The target was acylphosphatase, a small enzyme that hydrolyzes acyl phosphates, and the binder was a nanobody.

Target sequence: MEKAWAHLFIKGRVQGVFFRAFTRNVAVKLGLNGWVKNLYDGSVEAVFEGDKELIGQAIEHCRMGPPGAYVDDIEVTWEGYSGRERGFEVRY

Starting nanobody: QVQLQESGGGSVQAGGSLKLSCAASGRTFRIYSFGWFRQAPGQDREFVATIGSSDYINYADSVKGRFTISRDNAKNTGYLQMNSLKPEDTAVYYCAAEVKEEGLPGDNTDYWGQGTQVTVSS

The two are predicted to dock like this:
């Protein structure tokens, strides 16, 4: 299986809706490493590392978002797997 | 350094009502949003309701029309009014809040309460 690292910037009404908790739950269920945090501009930043196909599924879950979220856009940058991420954490 | 404390849990018969409270305490902070989540034994924690700073409210489909989320900003307290309770509502209910602490750089921090048991018997 191909592994990857993906860096996301999630734009929209994505703060104040527990988006970070939602993202961690998705990542844990899919067995992905990485992190998620809120940015000062109102967006959410996330990294997923692991199976490339499962990262794709995680991105689609983020497009739906948790109840109350409205996702306008997700900017995705793909890189090769390096194993630098350990577990999945919410960063502040 | 914010702490959330749930209260108001307990046992009721099916069809009954309970009102949960979530009191936030700590040094200077603002509550951006409150959320209620629940976890039954052997299951994942599930979303119940959220209320944001701009009156944005969301409910899980399974509780719509029966539960009402609200907040009192002066008291830094969130509430969950639970009516028409069913045995399937039995769970530990957790309060969550997204909080901005004054004087600290960075974004809102997620805080979670310890949970309060709700048991609904038939």
């Amino acid at each position: 299986m191909e592994k990857a690292w993906a860096h996301l910037f999630i734009k929209g009404r994505v703060q104040g809706v527990f988006f970070r908790a939602f993202t961690r739950n998705v990542a844990v269920k899919l067995g992905l490493n990485g992190w998620v945090k809120n940015l000062y501009d109102g967006s959410v930043e996330a990294v997923f590392e692991g199976d490339k196909e499962l990262i794709g599924q995680a991105i689609e879950h983020c497009r739906m978002g948790p109840p109350g979220a409205y996702v306008d856009d997700i900017e995705v940058t793909w890189e090769g797997y390096s194993g630098r991420e350990r577990g999945f954490e919410v960063r502040y | 350094q914010v702490q959330l404390q749930e209260s108001g849990g307990g046992s009721v018969q099916a069809g009954g009502s309970l009102k949960l409270s979530c009191a936030a305490s700590g040094r200077t902070f603002r509550i951006y949003s409150f959320g209620w989540f629940r976890q039954a034994p052997g299951q994942d924690r599930e979303f119940v309701a959220t209320i944001g700073s701009s009156d944005y409210i969301n409910y899980a489909d399974s509780v719509k029309g029966r539960f009402t989320i609200s907040r009192d900003n002066a008291k830094n307290t969130g509430y969950l009014q639970m009516n028409s309770l069913k045995p399937e509502d039995t769970a530990v209910y957790y309060c969550a809040a997204e909080v901005k602490e004054e004087g600290l750089p960075g974004d809102n921090t997620d805080y979670w309460g310890q949970g309060t048991q709700v048991t609904v018997s038939s």

The site comprised a target loop from Gln15 to Phe18, the adjoining helix bearing Arg20 and Ala21, and nearby strand and loop residues including Arg13, Asn38, Tyr40, Pro67, Gly68 and Tyr92. Numbering is sequential along each chain and follows no antibody scheme. All structures and binding changes described here were computational predictions rather than experimental observations. Each candidate was made from, and compared with, the parent, meaning the best design up to that point. All mutations were in the nanobody.

## Candidate 1

Mutation of threonine 109 to isoleucine, in CDR3, increased predicted affinity, and the candidate became the parent. Both residues packed against target Tyr92. Isoleucine keeps the branched shape of threonine but is larger and wholly nonpolar, which probably suited the aromatic ring better. The gain came although binder Glu98 lost a hydrogen bond to the backbone of target Val17.

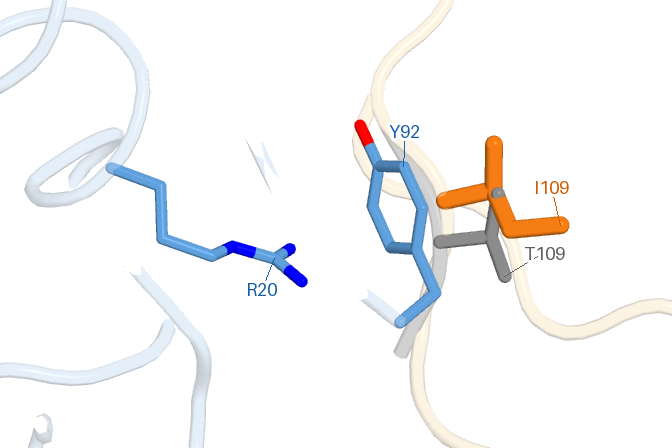
Threonine 109 to isoleucine near target Arg20 and Tyr92, with the old side chain in gray, the new one in orange and target residues in blue. Here and below, any dashes link polar atoms that lie close in one sampled model; the text counts only contacts that most of the models share.

## Candidate 2

Glycine 52 to leucine and tyrosine 56 to arginine in CDR2, together with asparagine 108 to aspartate in CDR3, improved predicted binding, and all three were carried forward. Leu52 packed on target Val17, where glycine had made no stable contact. Asp108 kept the backbone hydrogen bond to target Arg20 and added a salt bridge to it and a hydrogen bond to target Asn38, while binder Asp107 lost its own bridge to Arg20.

Arg56 gave up the tyrosine's contacts with target Arg13 and Gly68 and placed a like charge near Arg13. Binder Ser33 and Glu98 gained hydrogen bonds to the backbone of target Gly16 to Phe18. The gains plausibly outweighed the losses, but no single mutation could be credited.

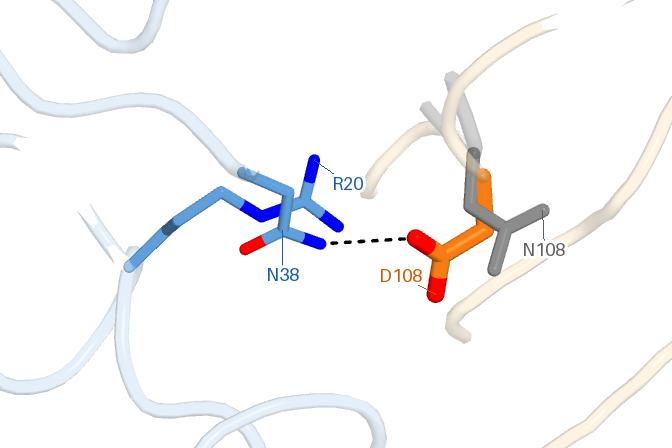
Asparagine 108 to aspartate, with target Arg20 and Asn38.

## Candidate 3

Serine 33 to glycine in CDR1, with glutamate 98 to leucine and aspartate 108 to asparagine in CDR3, was strongly disfavored by the calculation. Gly33 lost the serine's hydrogen bond to the backbone of target Gly16 and only grazed Phe18. Leu98 still packed on target Gly16 and Phe18 but could not hydrogen bond to the Val17 and Phe18 backbone. Both mutated acids had formed salt bridges with target Arg20, and Asn108 offered only hydrogen bonds in their place. The combined loss of polar contacts was the likely cause, and the parent was retained.

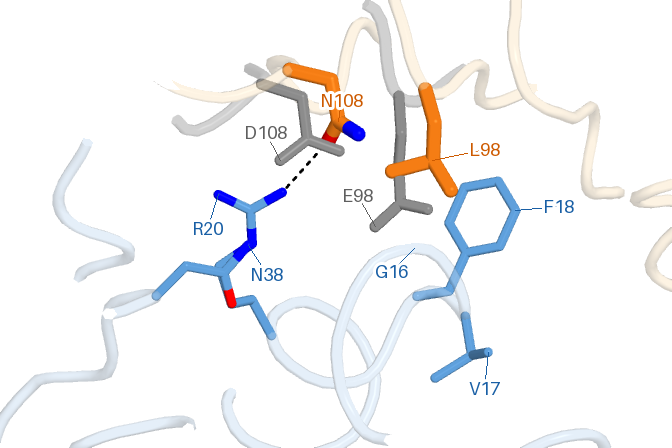
Glutamate 98 to leucine and aspartate 108 to asparagine, with target Gly16, Val17, Phe18, Arg20 and Asn38.

## Candidate 4

The candidate carrying asparagine 58 to tyrosine in CDR2 and glutamate 101 to arginine in CDR3 was superior by the score and became the parent. Asn58 had packed on target Pro67, whereas Tyr58 covered both Pro67 and Gly68, a flat surface of the kind that suits an aromatic ring. Neither residue at 101 made a lasting target contact, and binder Asp44 lost its salt bridge to target Lys29. The wider packing was a plausible explanation, although an effect of the charge reversal could not be excluded.

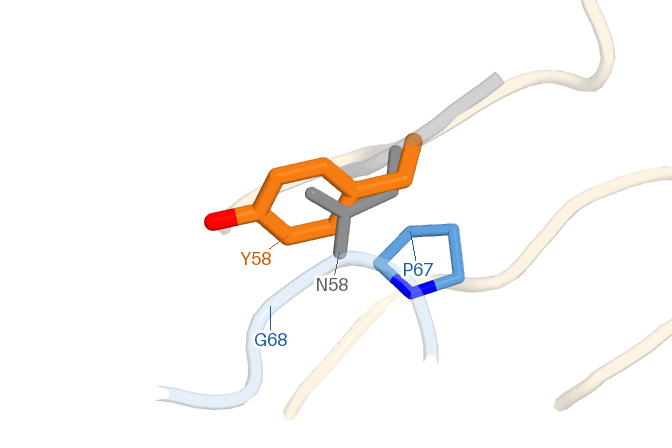
Asparagine 58 to tyrosine, with target Pro67 and Gly68.

## Candidate 5

Leucine 104 to glycine, in CDR3, left predicted binding essentially unchanged and was not adopted. Neither residue engaged the target consistently, so the leucine side chain appeared to contribute little to the interface.

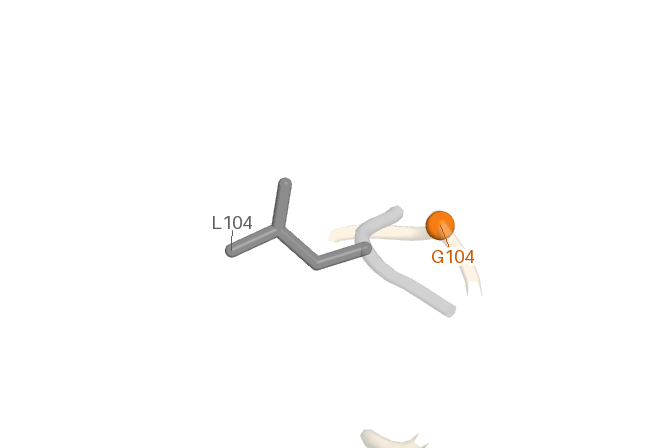
Leucine 104 to glycine, with no target residue close enough to be drawn.

## Candidate 6

With aspartate 110 to glutamine, in CDR3, predicted affinity decreased sharply, and the mutation was discarded. Gln110 kept the backbone hydrogen bond to target Tyr92 and also packed against it, but the salt bridge to target Arg20 was gone. A new hydrogen bond from binder Glu98 to the backbone of target Gly16 did not compensate. The result suggested that negative charge mattered in this part of the interface.

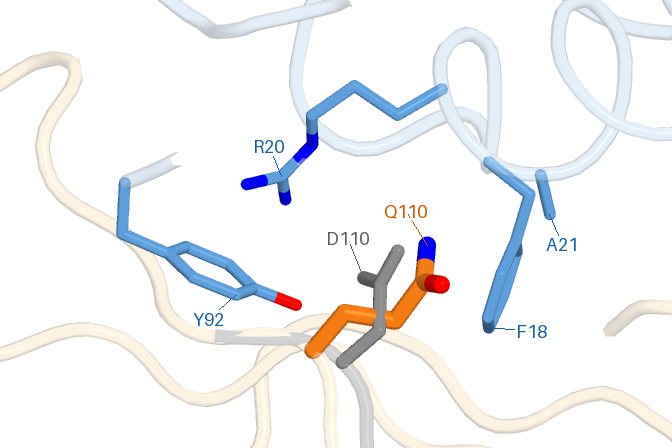
Aspartate 110 to glutamine, with target Phe18, Arg20, Ala21 and Tyr92.

## Candidate 7

Glycine 35 to glutamate in CDR1, combined with aspartate 108 to proline, was far inferior by the score and was not kept. The complex could not be modelled reliably, leaving the new contacts unknown. In the parent, Gly35 lay at the edge of target Phe18, where a charged side chain might fit poorly. Proline would remove the carboxylate that engaged target Arg20 and Asn38, and would also constrain the loop. Either mutation could have been responsible.

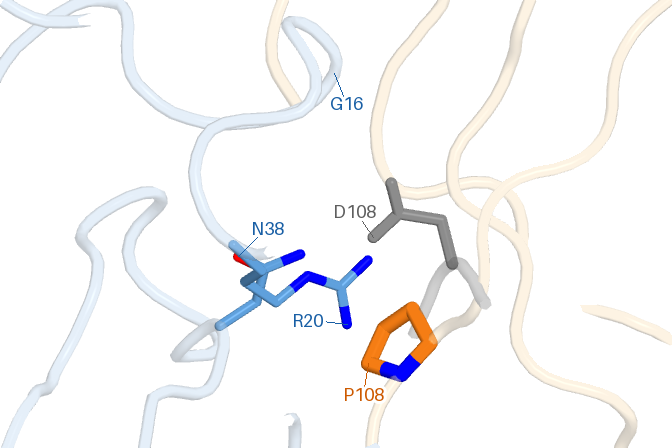
Aspartate 108 to proline, with target Gly16, Arg20 and Asn38.

## Candidate 8

Serine 33 to lysine, alanine 96 to glycine in CDR3 and aspartate 110 to glutamine together greatly reduced predicted binding, and the parent stood. No dependable binding orientation emerged. In the parent, Ser33 and Ala96 both packed on target Phe18, so a long charged side chain and a missing methyl group may each have spoiled that fit. However, Gln110 had been strongly disfavored alone, so the cost of the other mutations was unresolved.

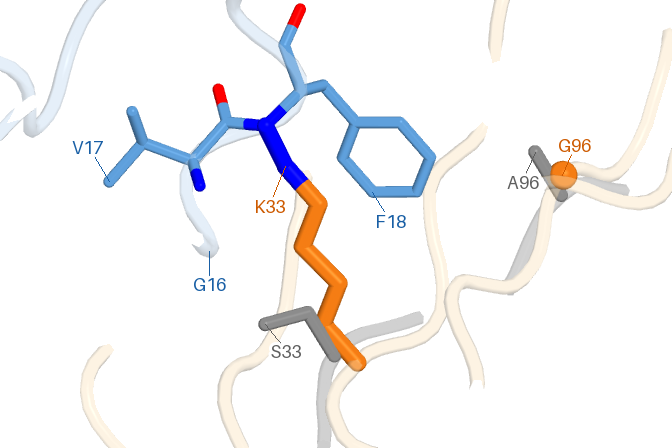
Serine 33 to lysine and alanine 96 to glycine, with target Gly16, Val17 and Phe18.

## Candidate 9

Predicted binding was about the same after mutation of aspartate 110 to glutamate, and aspartate was retained. Glu110 kept the backbone hydrogen bond to target Tyr92 and packed on target Ala21, but no longer formed the salt bridge to Arg20. Glutamine had lost the same bridge at much greater cost. Negative charge near the arginine may therefore have mattered more than a direct ion pair, although the new packing could also have helped.

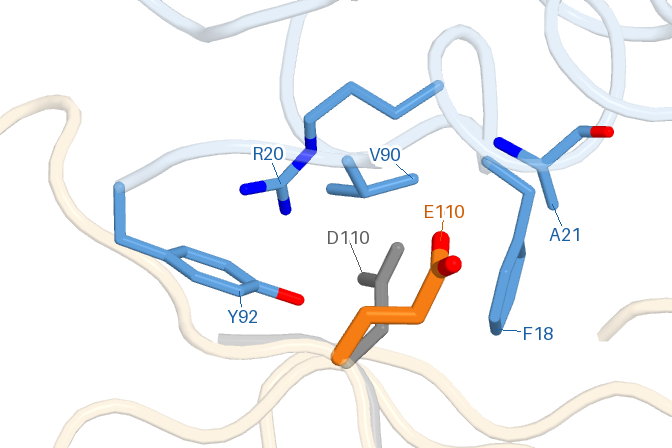
Aspartate 110 to glutamate, with target Phe18, Arg20, Ala21, Val90 and Tyr92.

## Candidate 10

The CDR3 mutations alanine 96 to histidine, proline 105 to tyrosine and isoleucine 109 to valine caused a large decrease in predicted affinity and were dropped. The model could not place this nanobody with confidence. The original residues had packed on target Phe18, Tyr40 and Tyr92, respectively. Added bulk at 96 and 105, lost loop rigidity and a smaller side chain at 109 were all possible causes.

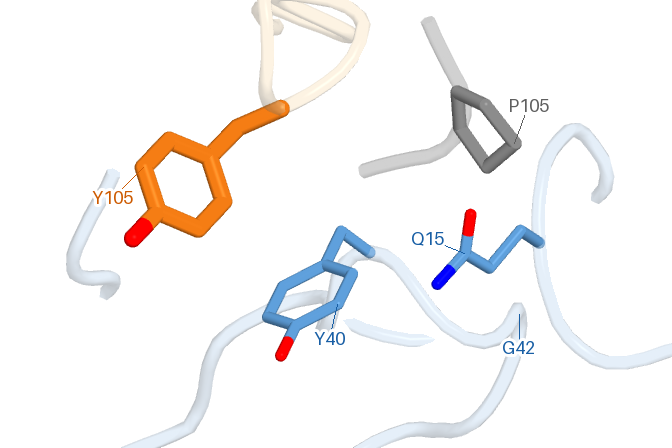
Proline 105 to tyrosine, with the variant laid onto the parent's pose and target Gln15, Tyr40 and Gly42 drawn.

## Candidate 11

Alanine 96 to methionine alone was heavily disfavored by the calculation and was not carried forward. Methionine packed on target Phe18 as alanine had, and binder Leu52 gained a contact with the same ring. The contacts thus did not explain the outcome. One possibility was that the longer side chain crowded the space that Phe18 occupied.

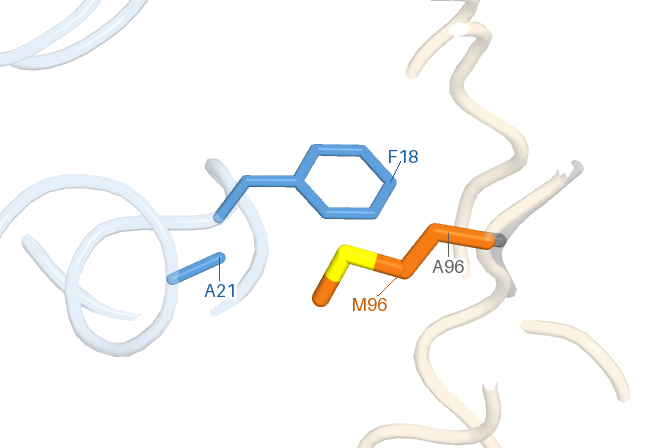
Alanine 96 to methionine, with target Phe18 and Ala21.

## Candidate 12

Mutation of glycine 106 to leucine, in CDR3, reduced predicted binding, so glycine was kept. Its backbone hydrogen bond to target Gln15 was lost, and the leucine only brushed target Tyr40. Binder Glu98 gained a hydrogen bond to the backbone of target Gly16. Glycine can adopt backbone angles that are unfavorable for other residues, which may have let the loop reach Gln15.

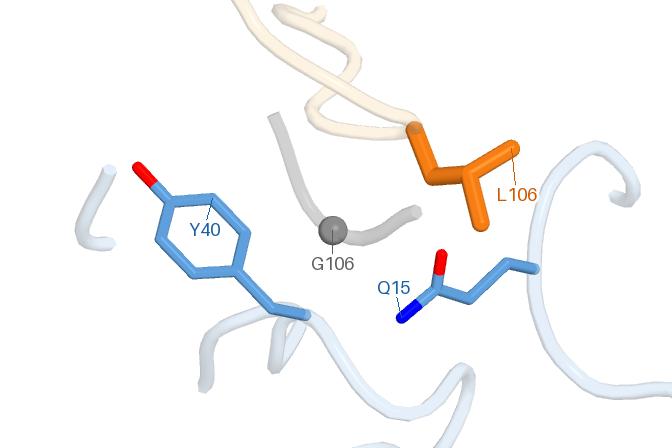
Glycine 106 to leucine, with the parent laid onto the new pose and target Gln15 and Tyr40 drawn.

## Candidate 13

Aspartate 108 to lysine was inferior by the score, and the parent was unchanged. The backbone hydrogen bond to target Arg20 survived, but the salt bridge and the hydrogen bond to target Asn38 did not. Binder Glu98 also exchanged its hydrogen bonds to the target Val17 and Phe18 backbone for one to Gly16, and stopped packing on Phe18. The charge reversal appeared both to remove an attraction and to disturb neighboring contacts.

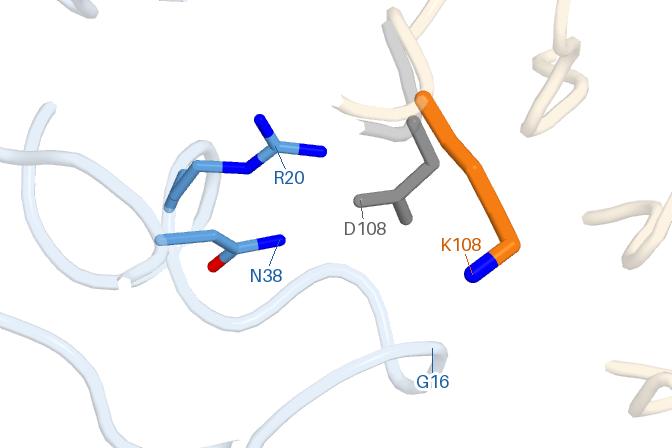
Aspartate 108 to lysine, with target Gly16, Arg20 and Asn38.

## Candidate 14

For alanine 96 to arginine, predicted affinity decreased steeply, and the mutation was rejected. No trustworthy model of the complex was obtained. A long, charged side chain probably could not be accommodated where the alanine methyl had met target Phe18. Together with the methionine result, this pointed to a size limit at position 96.

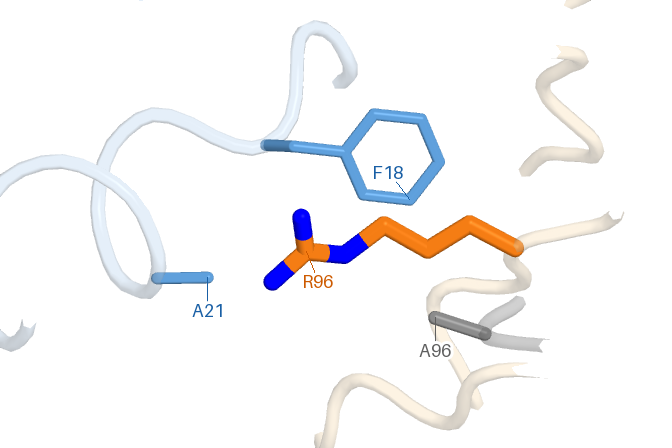
Alanine 96 to arginine, with target Phe18 and Ala21.

## Candidate 15

Pairing aspartate 108 to lysine with aspartate 110 to glutamate greatly reduced predicted binding, and neither was adopted. Lys108 again kept only its backbone hydrogen bond to target Arg20. Here Glu110 did form a salt bridge with Arg20, and binder Asp107 engaged both Arg20 and Asn38. However, binder Ser33 and Glu98 lost their hydrogen bonds to the backbone of target Gly16 to Phe18. The pair fared worse than either mutation alone, suggesting that substitute salt bridges could not make up for a weakened hold on this loop.

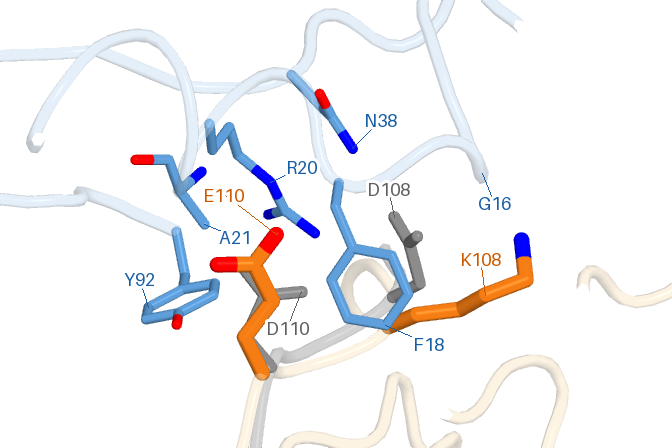
Aspartate 108 to lysine and aspartate 110 to glutamate, with target Gly16, Phe18, Arg20, Ala21, Asn38 and Tyr92.

## Candidate 16

Leucine 52 to valine was favored by the calculation, and the candidate became the parent. Valine preserved the packing on target Val17, while neighboring binder Ser53 newly packed on target Gly16 and formed a backbone-to-backbone hydrogen bond with it. The shorter side chain probably allowed CDR2 to approach the target loop more closely.

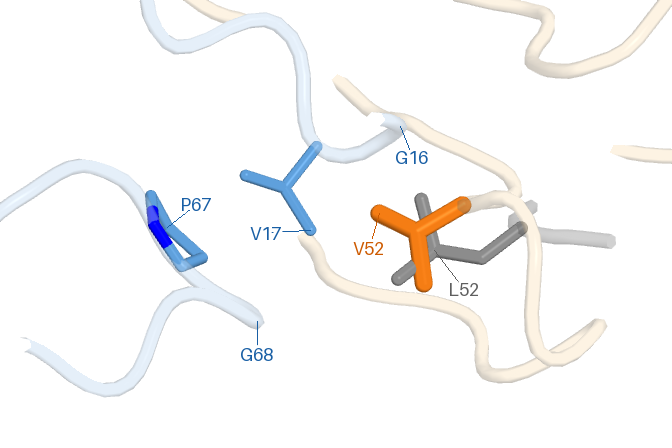
Leucine 52 to valine, with target Gly16, Val17, Pro67 and Gly68.

## Candidate 17

The combination of valine 52 to alanine, arginine 56 to tyrosine and isoleucine 109 to threonine was markedly inferior by the score and was not kept. Ala52 lost the packing on target Val17 and made only marginal contact with Gly16. Binder Ser53 lost its contacts with target Gly16, and Ser33 its packing on Phe18. Tyr56 packed on target Arg13, where Arg56 had made no persistent contact, and binder Asp44 regained its salt bridge to target Lys29. Thr109 still met target Tyr92 but reversed an earlier favorable mutation. That reversal and an undersized residue at 52 were plausible causes, though neither was isolated here.

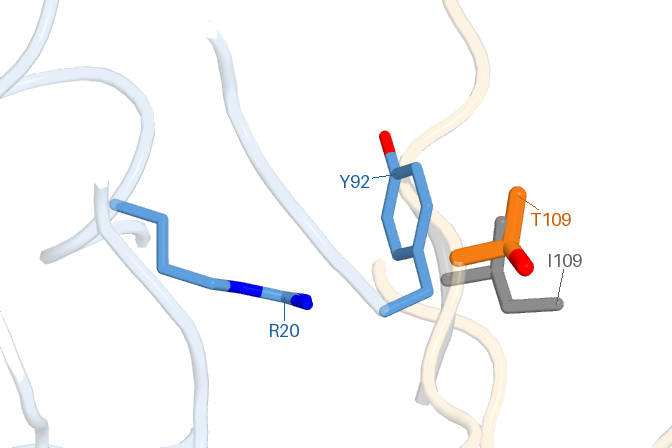
Isoleucine 109 to threonine, with target Arg20 and Tyr92.

## Final design and preferences of the target

Candidate 16 was the best design overall. It differed from the start by Val52, Arg56, Tyr58, Arg101, Asp108 and Ile109. Its predicted binding was greatly improved over the start, and its interface was modelled with confidence.

Final nanobody: QVQLQESGGGSVQAGGSLKLSCAASGRTFRIYSFGWFRQAPGQDREFVATIVSSDRIYYADSVKGRFTISRDNAKNTGYLQMNSLKPEDTAVYYCAAEVKREGLPGDDIDYWGQGTQVTVSS

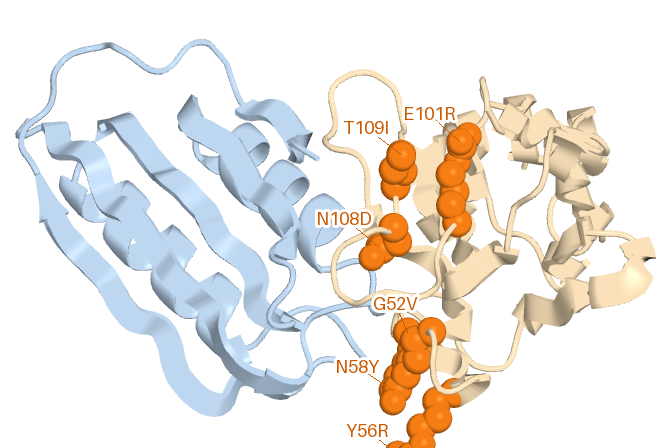
The final complex, with the target in pale blue, the nanobody in pale orange and side chains that differ from the start as orange spheres.

The predictions favored a close fit to the target loop from Gln15 to Phe18. Binder Ser33, Phe37, Thr50, Ala96 and Glu98 surrounded target Phe18, while Ser33, Ser53, Glu98 and Gly106 hydrogen bonded to the loop. Alanine at 96 and glycine at 106 were preferred to the larger residues tried, and compact valine at 52 suited target Val17 better than leucine.

Around target Arg20, the predictions favored negative charge, supplied by binder Glu98, Asp108 and Asp110, with glutamate tolerated at 110 as a single mutation. At the flanks they favored isoleucine at 109 against target Tyr92 and, with less direct evidence, tyrosine at 58 over target Pro67 and Gly68. Arg56 and Arg101 had no demonstrated benefit of their own. The changes to avoid, by these calculations, were added bulk at 96 or 106, neutralizing or reversing the acidic charges near Arg20, and combinations that broke the hydrogen bonds to the target loop's backbone.